Student: The target is translation initiation factor IF-1 from Thermus thermophilus: MAKEKDTIRTEGVVTEALPNATFRVKLDSGPEILAYISGKMRMHYIRILPGDRVVVEITPYDPTRGRIVYRK

The starting antibody Fv is: VH: EVQLVESGGGLVQPGGSLRLSCAASGFTFSSYFMNWVRQAPGKGLEWVGQILTKYFGSTTHYAESVKGRFTISRDDSKNSLYLQMNSLKTEDTAVYYCARRATGEQNVFDYWGQGTTVTVSS VL: DIVMTQTPLSLSVTPGQPASISCKSSQSVLQFEVFTYLNWVLQKPGQSPQRLIYEASNRFSGVPDRFSGSGSGTDFTLKISRVEAEDVGVYYCMQTKKPGTFGQGTKLEIK

Co-folded model of the target and the binder:
Amino acid sequence: MAKEKDTIRTEGVVTEALPNATFRVKLDSGPEILAYISGKMRMHYIRILPGDRVVVEITPYDPTRGRIVYRK
Amino acid sequence: EVQLVESGGGLVQPGGSLRLSCAASGFTFSSYFMNWVRQAPGKGLEWVGQILTKYFGSTTHYAESVKGRFTISRDDSKNSLYLQMNSLKTEDTAVYYCARRATGEQNVFDYWGQGTTVTVSS
Amino acid sequence: DIVMTQTPLSLSVTPGQPASISCKSSQSVLQFEVFTYLNWVLQKPGQSPQRLIYEASNRFSGVPDRFSGSGSGTDFTLKISRVEAEDVGVYYCMQTKKPGTFGQGTKLEIK
């Protein structure tokens, strides 16, 4: 099962919680993107709320979709 | 109303160059990724390349068949997308479309222009 | 590159009958566990391509509910429950995960 290896980590602030563990995240000095909380964070019951600062993985091909991998 | 209008197509000899333009209106052009897609006569759609927004460094990506010969650029102040085509081959003969890539939940090419025809022939 | 393979390449259907088009990708078009980068577009005769389905199964506004998309990972299907005359054209699947690529297209005709 191949995983994407071309990811970049960046930071932003959660602006909205959406259904199905999806969030809007305003990237620092940038646009708002859609991000999904990582399965690892879900397994550890990490709760993400609007206002939280998060680390998001994105790809260079479509940086408007990301994965939240860490809550600061 | 979202509109995309391509121009600059024409007849050119193999080895020649041509520059296509796409004039955008009805939306905030600087906020959208833009794409070129082509269609050879009687054939299917072939993606040519994309250009991201300035926030993401206006980074470009190209299909292998055109890499090194074609260059995509954008001018946000003129709401315009460009395709510079160099070292043209007969295989580059096609209708060239510009297409807007939606962001957010509908991450797809949501609006397409009417196309401009490029013919590469001796 | 992610290669997209459509079957069949041509389909002739009596009005009112169903149609089904398969699209297989050479690699998964799933990103970050949930984002499926699979879309369907329609090109009617003499027209530019137009959007139909996004994220495998979601119809764009204005697309009739007789169109449905399904699938995951590498195997996807577009179905038309009852084909109408205005559905004539070429249907393409397209991935947008790693720069875009299109399937070969499936020409739908009325017989």
């Amino acid at each position: 099962m191949a995983k994407e290896k071309d990811t970049i980590r960046t930071e932003g602030v959660v602006t909205e919680a959406l259904p199905n563990a999806t969030f809007r995240v305003k990237l620092d000095s940038g646009p708002e993107i859609l991000a999904y909380i990582s399965g690892k964070m879900r397994m550890h019951y990490i709760r993400i709320l609007p206002g939280d600062r998060v680390v998001v993985e994105i790809t260079p091909y479509d940086p408007t979709r990301g994965r939240i991998v860490y809550r600061k | 109303e979202v509109q995309l209008v391509e121009s600059g197509g024409g007849l050119v000899q193999p080895g020649g160059s041509l520059r296509l333009s796409c004039a955008a209106s009805g939306f905030t052009f600087s906020s959208y990724f833009m794409n070129w897609v082509r269609q050879a006569p009687g054939k299917g759609l072939e993606w040519v390349g994309q250009i991201l927004t300035k926030y993401f460094g206006s980074t470009t990506h190209y299909a292998e068949s055109v890499k090194g010969r074609f260059t995509i650029s954008r001018d946000d102040s003129k709401n315009s997308l460009y395709l510079q085509m160099n070292s043209l081959k007969t295989e580059d003969t096609a209708v060239y479309y510009c297409a807007r890539r939606a962001t957010g939940e509908q991450n797809v090419f949501d609006y397409w222009g009417q196309g401009t025809t490029v013919t590469v022939s001796s | 590159d992610i290669v997209m393979t459509q079957t069949p390449l041509s389909l002739s259907v009596t009005p009112g009958q169903p149609a089904s088009i398969s699209c297989k990708s050479s690699q998964s078009v799933l990103q970050f566990e949930v984002f499926t980068y699979l879309n369907w577009v329609l090109q009617k005769p003499g027209q530019s391509p137009q959007r139909l389905i996004y994220e495998a199964s979601n119809r764009f506004s204005g697309v009739p509910d007789r169109f449905s998309g399904s699938g995951s990972g590498t195997d996807f299907t577009l179905k038309i429950s009852r084909v109408e005359a205005e559905d004539v054209g070429v249907y393409y699947c397209m991935q947008t995960k790693k720069p875009g690529t299109f399937g070969q297209g499936t020409k739908l005709e009325i017989k």

Tutor: All structures and binding outcomes here are computed predictions, not measurements.

Student: Numbering each chain sequentially, the first step is VL Phe32Val + VL Val34Leu. VL Phe32 touches the target's Thr7, Glu57 to Thr59 and Arg65 to Arg67, and VL Val34 touches its Tyr36. What is the predicted effect?

Tutor: Decline. VL Leu34 still meets target Tyr36, but VL Val32 reaches only Tyr36, Gly66 and Arg67. Valine is probably too small to replace the ring, though both mutations could contribute.

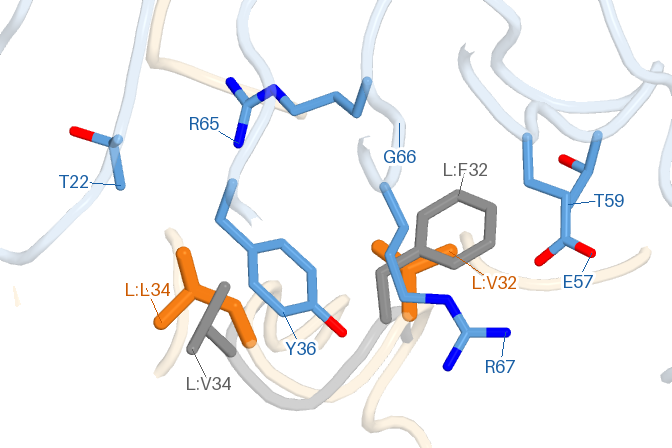
VL Phe32Val + VL Val34Leu near target Tyr36, Gly66 and Arg67, with old side chains gray, new ones orange and target residues blue. The close-ups each come from a single predicted structure, whose polar contacts are dashed; only those that persist from model to model count as bonds in the text.

Student: VH Gln50 hydrogen-bonds to the backbone of target Tyr61, and VH Tyr55 rests on Gly30 and Pro31. Does VH Gln50Tyr + VH Tyr55Trp leave binding unchanged?

Tutor: Yes, predicted binding is about the same, so neither is kept. VH Tyr50 retains the bond and leans on target Tyr61, while VH Trp55 adds Ser29. The extra contact apparently buys little.

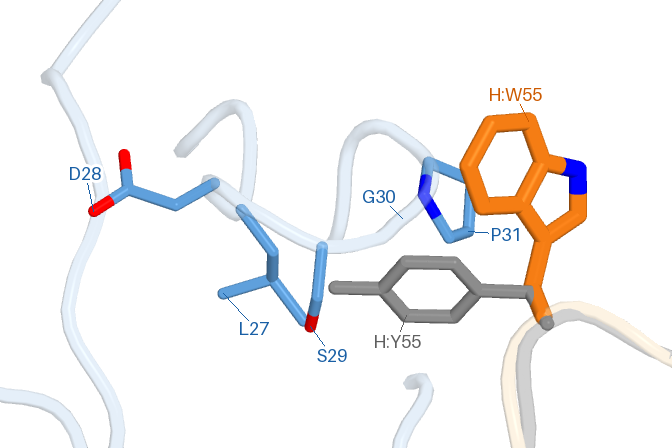
VH Tyr55Trp beside target Ser29, Gly30 and Pro31.

Student: VH Phe56 touches target Leu27, Pro31 and Pro63, and the VH Gly104 backbone bonds to Arg65. How does VH Phe56Trp + VH Gly104Ala alter recognition?

Tutor: Modelled recognition improves slightly, making this the best design so far. VH Trp56 trades target Pro31 for Ile58, and VH Ala104 keeps its bond while touching Thr64. VL Glu33 also gains a salt bridge to target Arg42. Fuller nonpolar packing may help, but neither mutation can be credited alone.

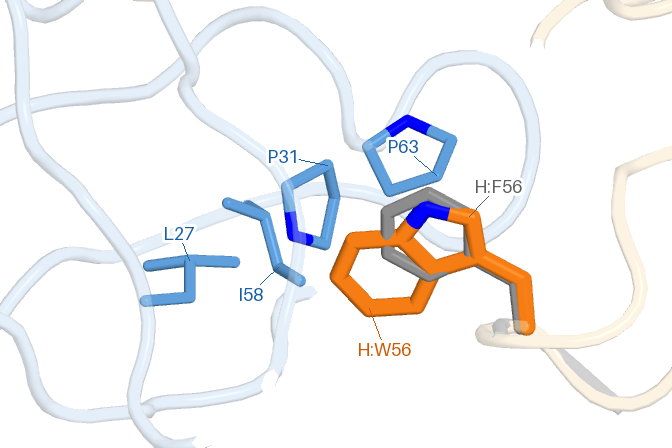
VH Phe56Trp among target Leu27, Pro31, Ile58 and Pro63.

Student: Would VH Leu52Phe + VH Ala104Gly tighten or loosen the grip? VH Leu52 sits on target Pro63, and VH Ala104 meets Thr64 and Arg65.

Tutor: Neither, the prediction suggests, so the pair is dropped. VH Phe52 spreads over target Pro60, Tyr61 and Pro63, but VH Gly104 gives up Thr64 and VH Gln50 loses its bond. Gains and losses may cancel.

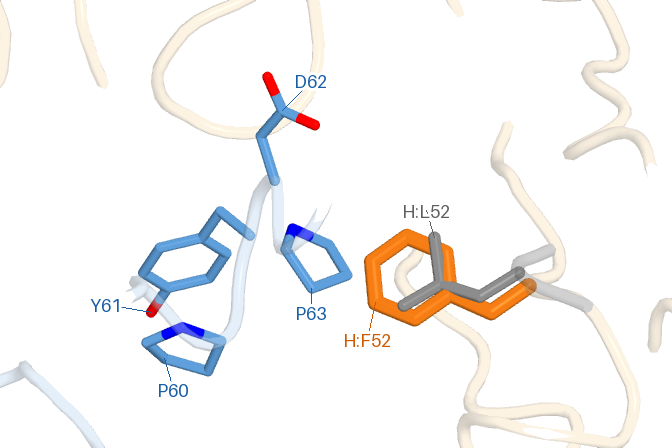
VH Leu52Phe beside target Pro60 to Pro63.

Student: Suppose VH Leu52Tyr + VL Glu55Asp goes in, replacing that leucine on target Pro63 and a glutamate salt-bridged to Arg65. What happens?

Tutor: Computed binding stays put, and neither carries forward. VL Asp55 keeps the bridge, so a shorter acid seems adequate. VH Tyr52 bonds to the backbone of target Pro60 and Tyr61, perhaps only making up for bonds lost by VH Gln50 and VH Tyr55.

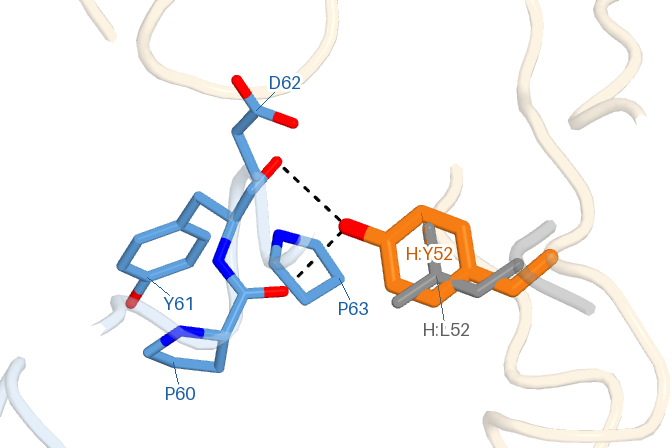
VH Leu52Tyr beside target Pro60 to Pro63.

Student: VH Asn107 hydrogen-bonds to target Asp62 and touches Arg65, while VL Gln31 touches Thr59. Does VH Asn107Thr + VL Gln31Tyr do anything at all?

Tutor: Yes, it weakens predicted binding and is discarded. VL Tyr31 adds a hydrogen bond to target Thr59, but VH Thr107 hardly reaches Asp62 or Arg65. Losing the amide's bond to a charged partner plausibly outweighs the gain.

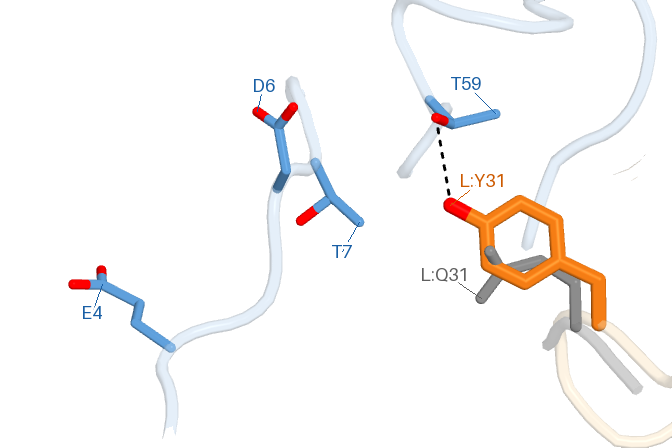
VL Gln31Tyr near target Thr7 and Thr59.

Student: VH Tyr55 now lies along target Leu27 and Ser29 to Pro31, bonding to the Asp28 backbone, and VL Glu55 pairs with Arg65. What is the prediction for VH Tyr55His + VL Glu55Lys?

Tutor: Decline. VH His55 still covers target Ser29 to Pro31, but VL Lys55 only grazes Arg65. Replacing a salt bridge with two positive charges is the likelier cause, and the pair is dropped.

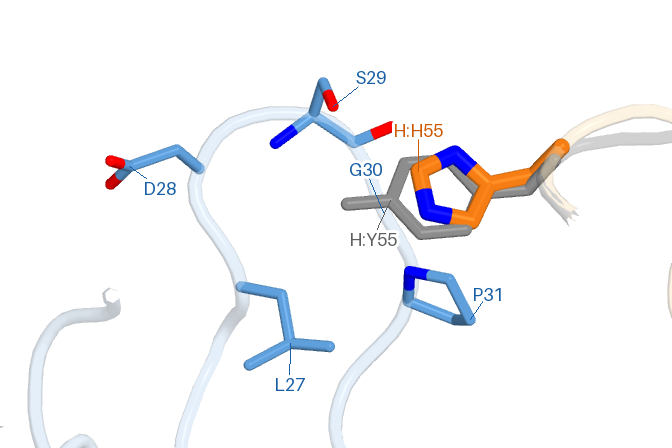
VH Tyr55His beside target Leu27 to Pro31.

Student: Does VH Tyr55Lys + VH Ala104Gly leave binding unchanged? It replaces the same tyrosine on target Leu27 to Pro31 and the alanine at Thr64 and Arg65.

Tutor: Yes, it is essentially unchanged in the model, and the best design so far stands. VH Lys55 merely brushes target Pro31, and VH Gly104 keeps the Arg65 bond. The tyrosine looks dispensable, perhaps because VH Trp56 picks up target Ile33 and Thr64, though it leaves Ile58.

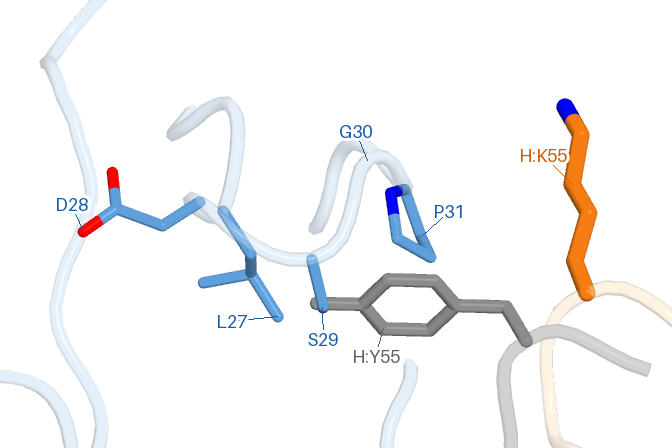
VH Tyr55Lys beside target Leu27 to Pro31.

Student: How does VH Tyr55Ile + VL Phe32Ala alter recognition? Besides that tyrosine, it removes the ring spanning target Thr7, Glu57 to Thr59 and Arg65 to Arg67.

Tutor: Predicted recognition worsens, so neither stays. VH Ile55 touches only target Pro31, and VL Ala32 only Gly66 and Arg67. Since losing the tyrosine is tolerated in the previous step, the missing VL ring is the probable cause.

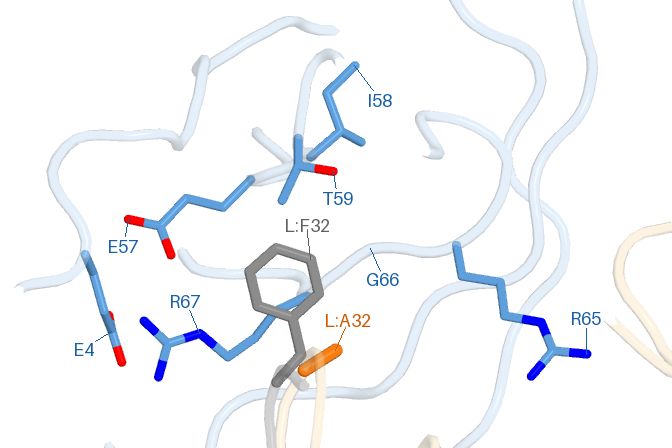
VL Phe32Ala near target Glu57 to Thr59 and Arg65 to Arg67.

Student: VH Leu52 touches target Pro63, while VH Ala102 has no stable contact. Would VH Leu52Phe + VH Ala102Glu tighten or loosen the grip?

Tutor: It is predicted to tighten it, giving a new best design so far. VH Phe52 covers target Pro60, Tyr61 and Pro63, and VH Thr103 gains contact with Thr64 and a backbone bond to Arg65. VH Glu102 has no lasting partner, although it might influence the loop's position. The same phenylalanine brings no gain alongside VH Ala104Gly, so the contacts do not settle the cause.

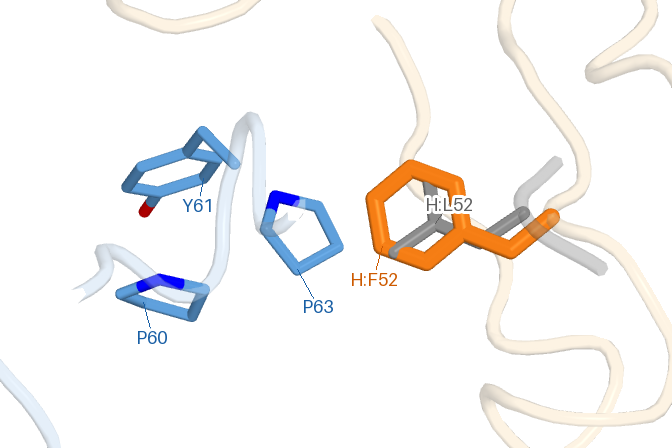
VH Leu52Phe with target Pro60, Tyr61 and Pro63.

Student: Suppose VH Tyr55Lys + VH Ala104Gly returns on this background. The tyrosine still lines target Leu27 to Pro31, but the alanine only skims Arg24 and Arg65. What happens?

Tutor: Expected binding holds level, and the pair is again set aside. VH Lys55 scarcely meets target Pro31, while VH Gly104 regains the backbone bond to Arg65. Neither original side chain appears essential.

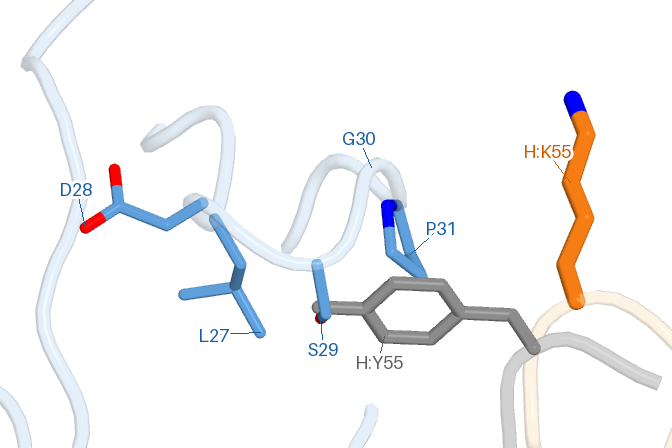
VH Tyr55Lys near target Leu27 to Pro31.

Student: VH Glu105 bonds through its backbone to target Arg65, and VL Val34 touches Tyr36. Does VH Glu105Phe + VL Val34Phe do anything?

Tutor: Yes, it strengthens predicted binding, and both join the best design so far. VH Phe105 keeps the bond and lies against target Arg24, while VL Phe34 reaches Asn20 and Thr22 as well as Tyr36. Aromatic rings pair well with arginine's flat, charged end, and the added coverage from either ring could help.

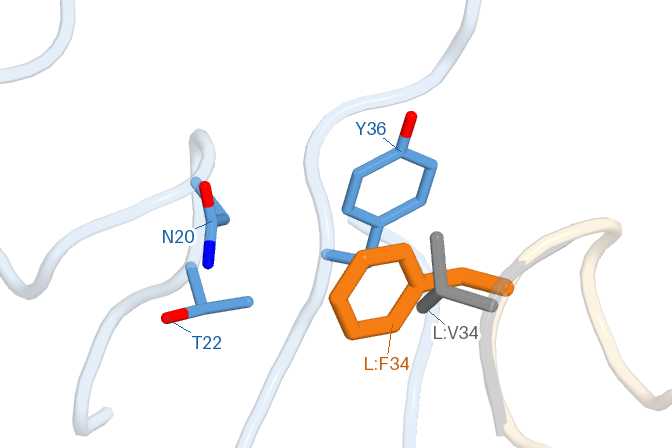
VL Val34Phe with target Asn20, Thr22 and Tyr36.

Student: VH Trp56 now touches target Leu27, Pro31, Ile58 and Pro63, and the VH Ala104 backbone bonds to Arg24. What effect is predicted for VH Trp56Phe + VH Ala104Ser?

Tutor: None. VH Phe56 settles on target Pro31, Ile33, Pro63 and Thr64, and VH Ser104 preserves the bond. Either ring seems to suit this largely nonpolar patch, and the pair is not adopted.

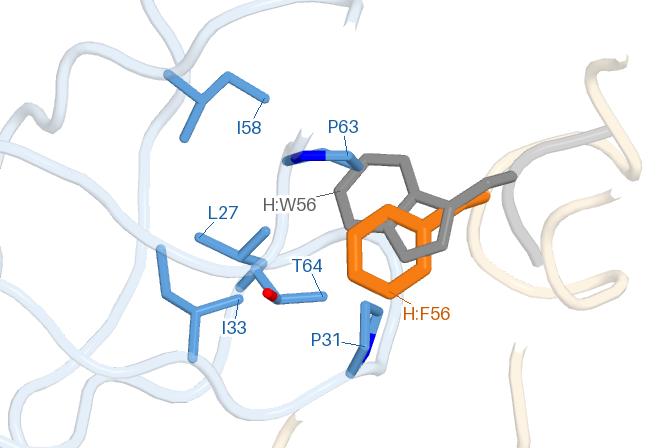
VH Trp56Phe among target Leu27, Pro31, Ile33, Ile58 and Pro63.

Student: VH Tyr55 covers target Ser29 to Pro31, and VL Phe34 covers Asn20, Thr22 and Tyr36. Does VH Tyr55Ala + VL Phe34Val leave binding unchanged?

Tutor: Yes, computed binding is much the same, so the best design so far stands. VH Ala55 is almost out of reach of target Pro31, and VL Val34 keeps only Tyr36. This hints that VH Phe105 matters more than VL Phe34 in their joint gain, though no variant isolates it.

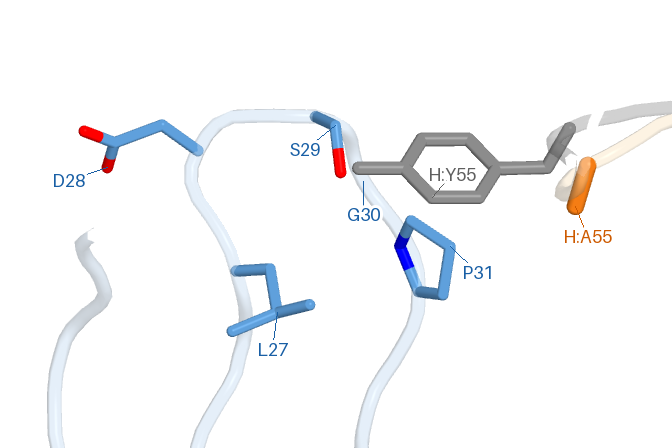
VH Tyr55Ala beside target Leu27 to Pro31.

Student: VL Phe32 still spans target Thr7, Glu57 to Thr59 and Arg65 to Arg67, and VL Lys98 touches Tyr61. How does VL Phe32Tyr + VL Lys98Trp alter recognition?

Tutor: Modelled recognition worsens, and both are dropped. VL Tyr32 bonds to target Glu4 and the Glu57 backbone, but of its former packing retains only Gly66 and Arg67. VL Trp98 keeps target Tyr61 and adds Ala2. The hydroxyl may displace the ring, although the bulky tryptophan could share the blame.

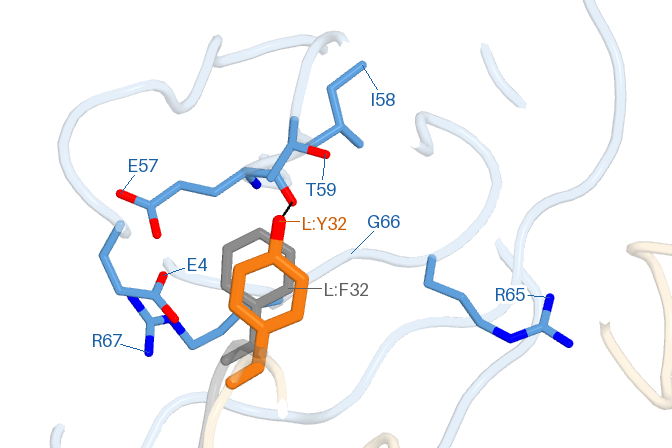
VL Phe32Tyr near target Glu4, Glu57, Gly66 and Arg67.

Student: Which design comes out best overall?

Tutor: It carries VH Leu52Phe + VH Phe56Trp + VH Ala102Glu + VH Gly104Ala + VH Glu105Phe + VL Val34Phe. Its predicted binding is far better than the starting design's, and its interface is modelled with confidence. Its sequence is: VH: EVQLVESGGGLVQPGGSLRLSCAASGFTFSSYFMNWVRQAPGKGLEWVGQIFTKYWGSTTHYAESVKGRFTISRDDSKNSLYLQMNSLKTEDTAVYYCARRETAFQNVFDYWGQGTTVTVSS VL: DIVMTQTPLSLSVTPGQPASISCKSSQSVLQFEFFTYLNWVLQKPGQSPQRLIYEASNRFSGVPDRFSGSGSGTDFTLKISRVEAEDVGVYYCMQTKKPGTFGQGTKLEIK

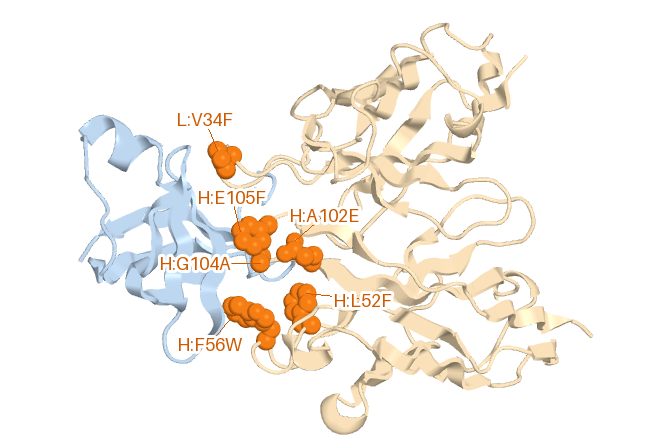
The final complex, with the target pale blue, the binder pale orange and side chains that differ from the start as orange spheres.

Student: What does this target want from a binder?

Tutor: The mutations come in pairs, so single positions are judged by inference. The predictions favor phenylalanine at VL 32, lying across the target strands that carry Glu57 and Arg67. They also favor polar partners for target Asp62, namely VH Arg101, VH Asn107 and VL Tyr37, and backbone bonds to Arg65 from VH 103 and 105.

Around that center, the favored design sets rings against the target: VH Phe52 and VH Phe33 on the Pro60 to Thr64 loop, tryptophan or phenylalanine at VH 56 by Pro31 and Pro63, VH Phe105 on Arg24, and VL Phe35 on Leu34 to Tyr36. VH Glu102 accompanies a gain without a steady contact. VH 55 tolerates varied side chains, VH 104 accepts glycine, alanine or serine, and VL 34 takes valine or phenylalanine.

The predictions argue against shrinking VL Phe32 or adding a hydroxyl to it, shortening VH Asn107 to threonine, and placing a positive charge at VL 55 near target Arg65.